# Designing a minibinder against a Natrialba DNA binding protein

An arginine, flanked by valine and isoleucine, puts a positive charge midway along a β-strand of this target, a DNA binding protein from Natrialba. The sequence shown may be just one domain.

Target: MRVFRDGTSLELDYVDGDIDELVAELEDGPDYVQYEVCERDGRQGYVYIRGRPDEHLCRLYELLGTHSLLIDLPIRFGGGSDVTVRIVGYERGLSDAYQAFPEEIRAQTTIEQVGTYIPDAPEMQTLLTPRQREVIEAAVAVGYYATPRTATAIDVAERVGCARSTASEHLRNSEARLMTAVSASSQAE

Starting binder: SPRYFVTFVFNIKDPAAQYLVVRIVPLITILVARAEDGDDDEELRRELERELEEALAEFRAIMAR

A model of the two together, with the target as the first chain:
């Protein structure tokens, strides 16, 4: 499934049956549903269906913009099907956005934590790419920055699932960005 | 006035949707925010764009499963 900027999505379905009848039903559907039949072998084929099966993601993005909310990266897998998202904003904006979410979505959503947001964190999050931050966090977790060091770039690469040279490059680039930012802030007027 | 954070846990069962939310959304969010602020760090912009291209390639692989 691919999500486009207008919030529509694309599905590829394998169909074994009466494709002509399926196509007829799709043509009678909502104006936003489009399709193509790409391959056919007798009664079998692939049908591309373009629609909005993932409106919850589109709703989230709309609410973030409307209420001046920020995603506080990273977005984490909680194991299984759980995805953890930290959202930052003023109390009214957070409350209004949550109340605007459809009830069925709120029923599938748990509020894990609420707290006061420290202002300097957003700047740190935008200094690094999400991948660079993931690599730095993995490096801390395995002991790469410990004194004495208890891990190497190989251990970091294994934890994040990339090549050693890629992990080393991310570490060097992340360190350079952070240290440059620290130096620049000490020289600010 | 102080800002607050809320940590939400969403139950997303579709692996492709989960990957989209966890990997692709953050990259687009940062790219848009930096563009609105008149981003002048071309190296960071290119790294974000490379990561987004990589994430989209992985997303396609997940969908092709």
């Amino acid at each position: 499934m691919r999500v486009f900027r207008d919030g529509t999505s694309l599905e590829l379905d394998y169909v074994d049956g009466d494709i002509d009848e399926l196509v007829a039903e799709l043509e009678d559907g909502p104006d936003y549903v489009q399709y193509e039949v790409c391959e056919r072998d007798g009664r079998q084929g692939y049908v591309y269906i373009r629609g909005r099966p993932d409106e919850h993601l589109c709703r989230l993005y709309e609410l973030l913009g409307t209420h001046s909310l920020l995603i506080d990266l990273p977005i984490r897998f909680g194991g299984g099907s759980d995805v953890t998202v930290r959202i930052v904003g003023y109390e009214r904006g957070l409350s209004d956005a949550y109340q605007a979410f459809p009830e069925e979505i709120r029923a599938q959503t748990t509020i894990e934590q609420v707290g006061t947001y420290i202002p300097d964190a957003p700047e740190m999050q935008t200094l690094l790419t999400p991948r660079q931050r993931e690599v730095i966090e993995a490096a801390v977790a395995v002991g790469y920055y410990a004194t004495p060091r208890t891990a190497t770039a190989i251990d970091v690469a294994e934890r994040v699932g990339c090549a050693r040279s890629t992990a080393s490059e991310h570490l060097r680039n992340s360190e350079a960005r952070l240290m440059t930012a620290v130096s620049a802030s000490s020289q600010a007027e | 006035s102080p800002r607050y954070f809320v940590t939400f846990v969403f139950n997303i069962k579709d692996p492709a949707a989960q990957y989209l939310v966890v990997r692709i959304v953050p990259l687009i969010t940062i790219l848009v925010a930096r563009a609105e602020d008149g981003d002048d760090d071309e190296e960071l912009r290119r790294e974000l764009e490379r990561e987004l291209e990589e994430a989209l390639a992985e997303f396609r692989a997940i969908m092709a499963r």

Every structure and effect here is computed, and none has been confirmed by experiment.

The 65-residue binder has a strand followed by two helices. Its strand initially runs between target V83 to G89, which includes that arginine, R86, and target T110 to G115. Each variant is built on and compared with the template, meaning the best design so far.

## The ends of the strand and the first helix

The loop edit N11->G gives what is probably a worse binder in the prediction. Binder N11 makes a backbone hydrogen bond to target Q108, and with glycine the model cannot place the binder reliably. Glycine can still form that bond, so added flexibility may be the cost.

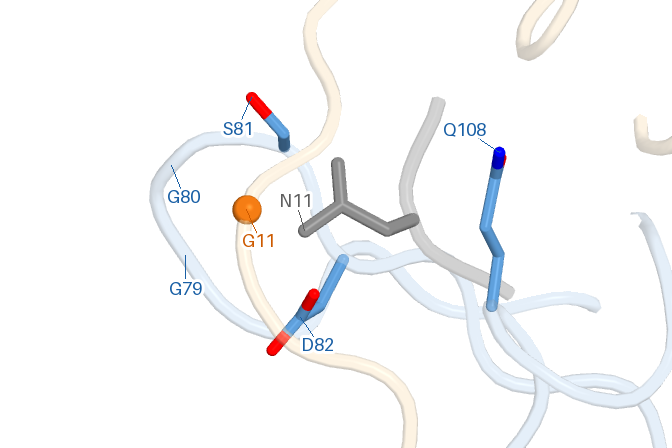
N11->G laid onto the template's pose near target S81, D82 and Q108, with the old side chain gray, the new one orange and target residues blue. Here and below, any dashes link polar atoms that lie close in one sampled model; the discussion ignores those that don't recur across predictions.

Against the target, L20->R/M63->V is predicted to perform worse than the template. Binder L20, in the first helix, only grazes target L57, while M63, in the second, has no consistent contact. No dependable pose emerges. Arginine may suit a hydrophobic neighbor poorly, and valine is a weaker helix former than methionine, but neither edit is tested alone.

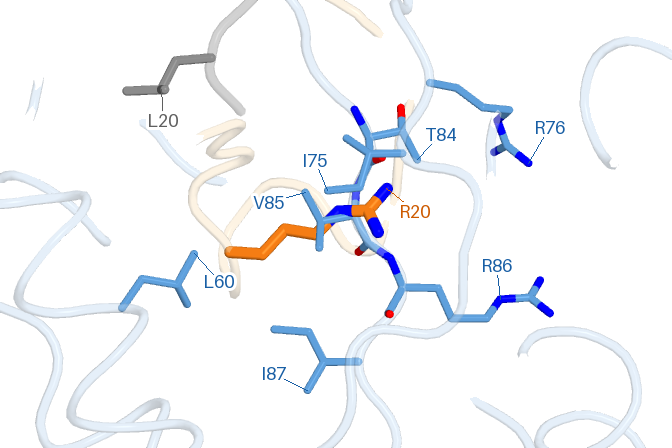
L20->R laid onto the template's pose, with target L60, I75 and V85.

Q18->K produces looser predicted binding. Binder Q18 rests against target F77 and V83 from the first helix, and the lysine variant has no clear placement. A full charge may be harder to accommodate there than a neutral amide.

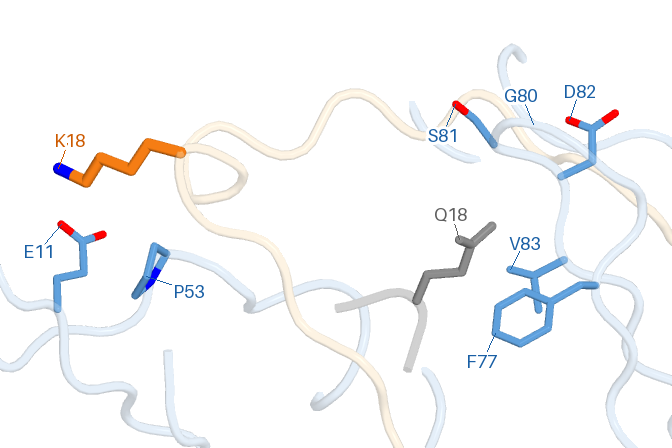
Q18->K laid onto the template's pose, with target F77, D82 and V83.

With N11->E, computed binding deteriorates. The pose becomes uncertain, so the backbone bond to target Q108 can no longer be assigned. Since glycine and glutamate both fall short, asparagine may favor the local shape needed as the strand ends.

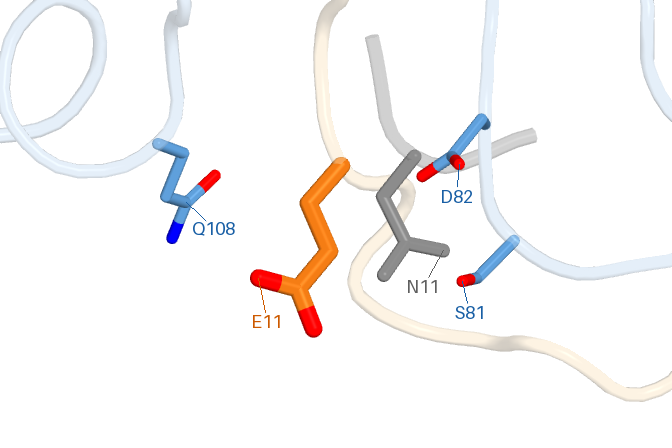
N11->E beside target S81, D82 and Q108.

S1->F underperforms the template in the model. The binder's terminal serine touches target Y90. A phenylalanine could in principle stack there, yet the complex is no longer modelled with confidence, and the contacts do not explain why.

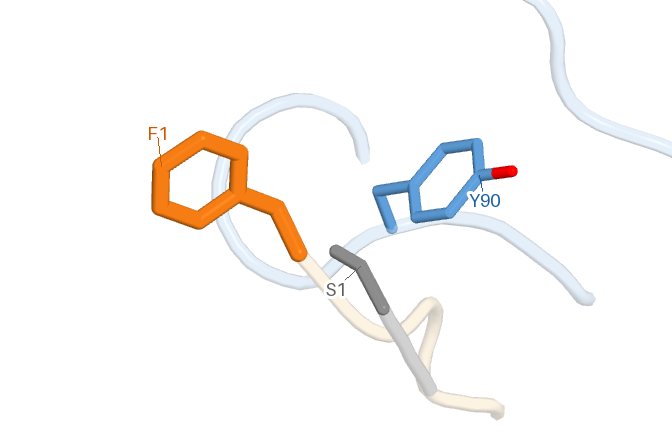
S1->F laid onto the template's pose beside target Y90.

## The middle of the strand and the helical contacts

T7->D/I30->L is predicted to make a far tighter binder. At strand position 7, threonine's hydrogen bond to target R86 becomes an aspartate salt bridge. The backbone bonds to target E112 and Q113 remain, and the side chain now touches target T84. In the first helix, L30 meets target L73 and P130 just as isoleucine does.

Elsewhere, binder R23 gains a salt bridge to target E134 and binder Y19 reaches target F77, while a few contacts lapse, including binder F8 with target T109. Charge pairing with R86 is the tempting explanation, but the edits are not separated. Both carry forward into the new template.

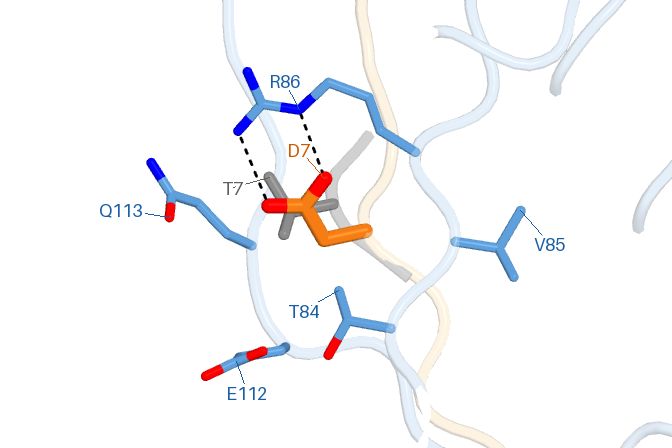
T7->D among target T84, R86, E112 and Q113.

Next is L44->V in the second helix, probably a neutral change for predicted binding. Leucine touches target L127 and L128, whereas the shorter valine reaches only L127. Binder E47 gains contact with target T129, but binder E54 approaches the like charge of target E169. These small shifts may cancel, and the template keeps leucine.

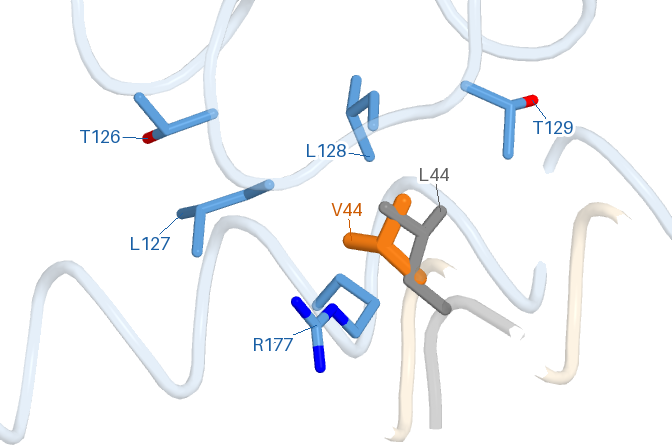
L44->V near target L127, L128 and T129.

The E51->K variant performs far worse than the template in the prediction. From the second helix, binder E51 hydrogen-bonds to target T129 and lies against target R131. With lysine, no credible pose is found. Reversing the charge plausibly removes a hydrogen-bond acceptor and introduces repulsion from that arginine.

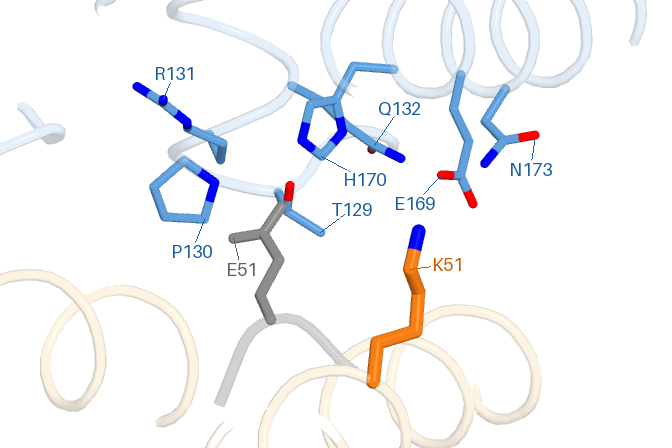
E51->K laid onto the template's pose, with target T129, P130 and R131.

## The strand's aromatic residues

Y4->M/V32->R produces much looser modelled binding. Methionine keeps tyrosine's backbone bond to target G89 and its contacts with target E91 and G115, and adds T116. In the first helix, binder V32 touches target L12, while arginine finds no lasting partner. The pose shifts, and binder Y19 leaves target F77. Losing the valine's hydrophobic contact could be responsible, though losing the ring may matter too.

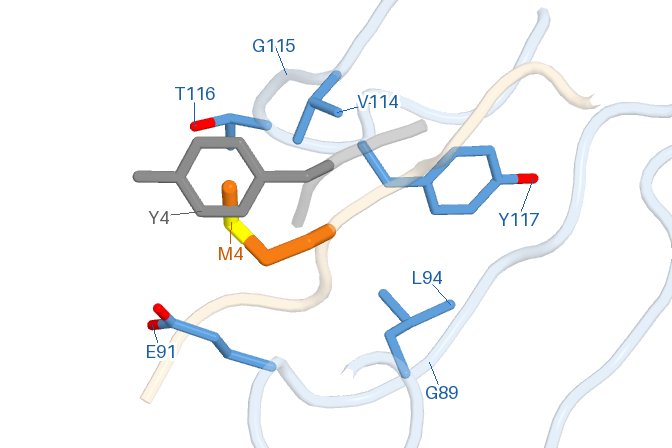
Y4->M beside target G89, E91, G115 and T116.

With F5->Q/F10->H, expected binding deteriorates sharply. Binder F5 lies across target R86 and Q113 through Y117, while binder F10 covers target V85 and T109. Their backbones bond to target G115 and V83, respectively. The variant cannot be positioned reliably, perhaps because polar replacements give up too much nonpolar surface. Each edit's share is unknown.

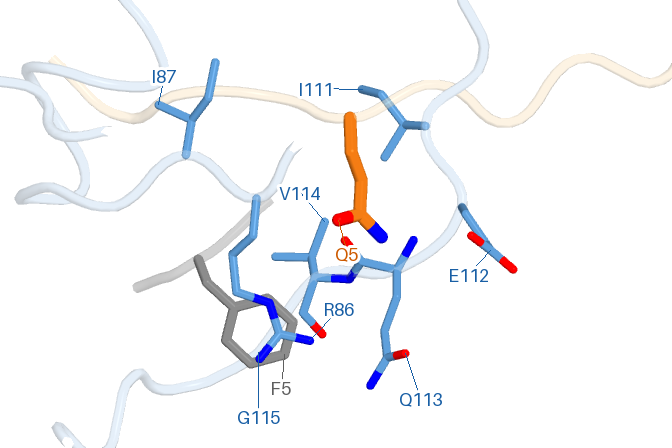
F5->Q laid onto the template's pose, with target R86, Q113, V114 and G115.

Y4->P underperforms the template by a wide predicted margin. Tyrosine's backbone bond to target G89 gives way to an unresolved pose. Proline lacks a backbone NH and fits poorly into a paired strand, which may explain why methionine retains the pairing here and proline does not. Both variants also give up the ring.

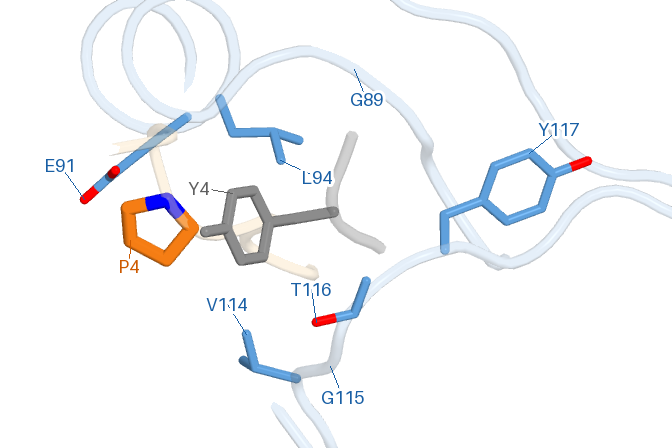
Y4->P laid onto the template's pose, with target G89, E91 and G115.

## The helix faces and the strand's hydrophobic side

P26->E is expected to make the binder far tighter. Proline, in the middle of the first helix, touches target L73. Glutamate instead lies against target L60, Y61 and I71 and hydrogen-bonds to Y61, and the pose shifts. Along the strand, binder F8, V9 and F10 gain contacts with target T109, T84 and V83, respectively, while a few others go, including binder Y4 with target E91.

This lone edit earns the credit, though its mechanism is an inference. Removing proline may let the helix form more regularly, while glutamate offers methylenes to nonpolar neighbors and a carboxylate to the tyrosine hydroxyl. This variant becomes the template.

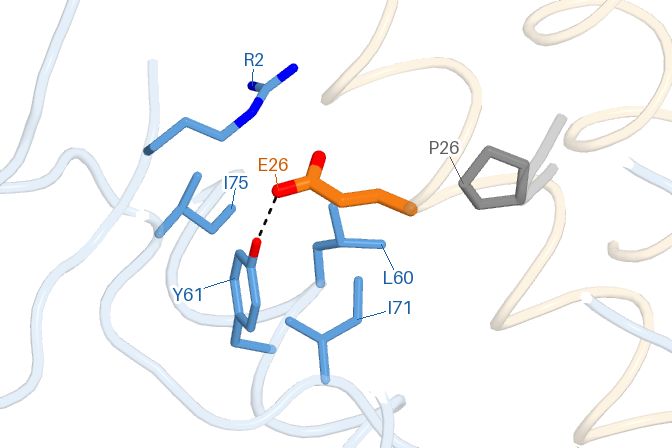
P26->E with the old binder laid onto the new pose, among target L60, Y61 and I71.

For F59->H in the second helix, the prediction is probably a neutral change. Phenylalanine sits against target E104 and I105, which histidine only brushes. Binder I24 loses target P102, among other small losses, while binder R3 gains target S68. Close contact from position 59 seems dispensable, and the template stays as it is.

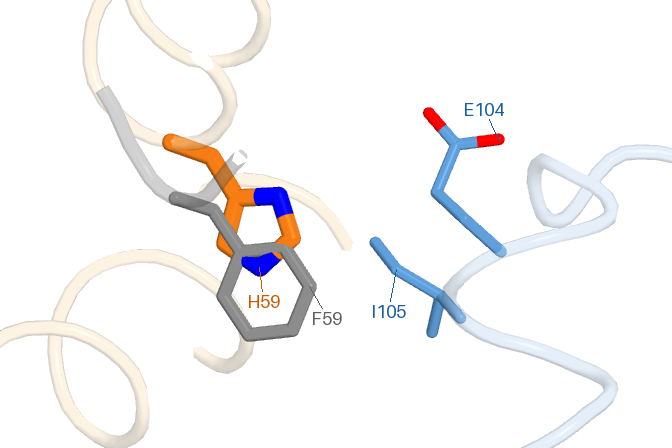
F59->H beside target E104 and I105.

V6->E/I28->M performs on par with the template in the model. Glutamate keeps valine's backbone bond to target I87 and its contacts with target L94, I111 and V114. In the first helix, methionine retains target A100 but loses isoleucine's contacts with F101 and P102. A charge among such hydrophobic neighbors would normally be costly, and the contacts do not explain the tolerance. Neither edit is kept.

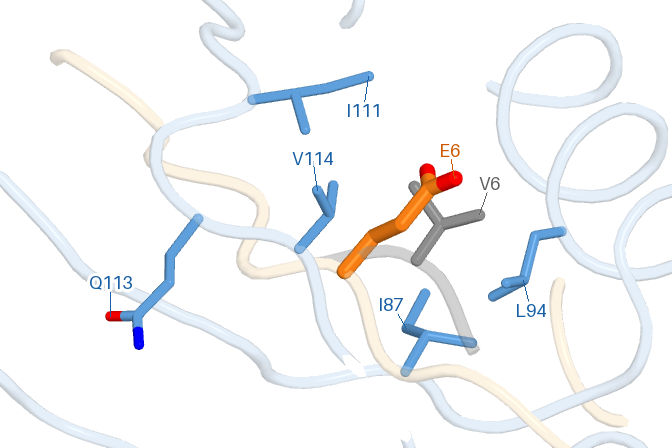
V6->E among target I87, L94, I111 and V114.

F8->H/F59->L produces far looser predicted binding. Binder F8 nestles among target I87, Y98, F101, T109 and I111, with a backbone bond to V85, while binder F59 meets target E104 and I105. The variant has no trustworthy pose. Since position 59 tolerates histidine, a polar ring in the pocket around F8 is the likelier cause, although leucine at 59 is not tested alone.

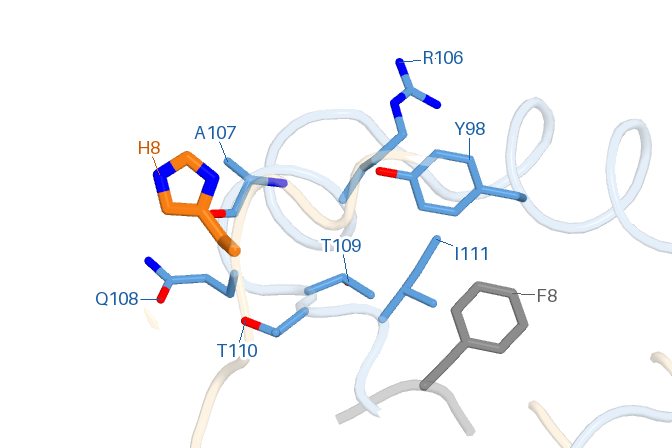
F8->H laid onto the template's pose, with target Y98, T109 and I111.

## What this target wants

The best design carries T7->D/P26->E/I30->L. It is predicted to bind far better than the start, with a confidently modelled interface.

Final binder: SPRYFVDFVFNIKDPAAQYLVVRIVELITLLVARAEDGDDDEELRRELERELEEALAEFRAIMAR

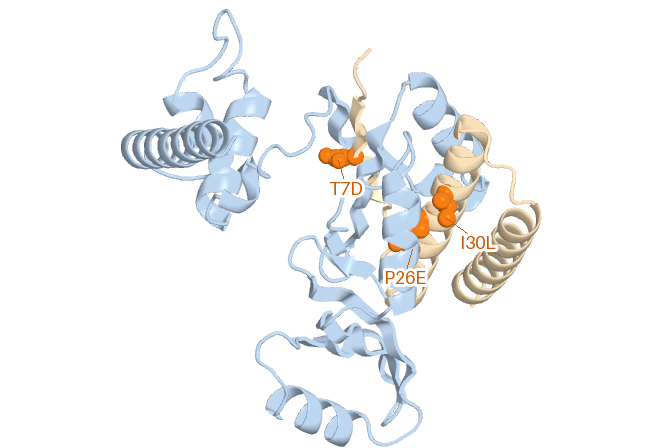
The whole final complex, with the target pale blue, the binder pale orange and side chains that differ from the start shown as orange spheres.

The predictions favor a binder strand, positions 4 to 10, whose backbone pairs with target strands on both sides. Large hydrophobic rings suit binder positions 5, 8 and 10, and aspartate at 7 complements target R86, although each of these is tested only alongside another edit. Tyrosine at 4 and asparagine at 11 are worth keeping.

In the first helix, they favor glutamate over proline at 26, reaching target Y61, and neutral glutamine at 18 beside target F77. In the final pose, mostly nonpolar binder residues carry the rest of this face: V21, I24, V25 and I28 cover target A100 to I105, while T29, L30 and V32 meet the patch around target L64 and L69. The second helix adds a salt bridge from binder R60 to target E104, and position 59 has some latitude.

The model argues against proline within the strand or at 26, polar replacements for the strand's phenylalanines, lysine at 18 and phenylalanine at 1. Lysine at 51 is also strongly disfavored, but that result comes from an earlier pose, and binder E51 is not part of the final interface.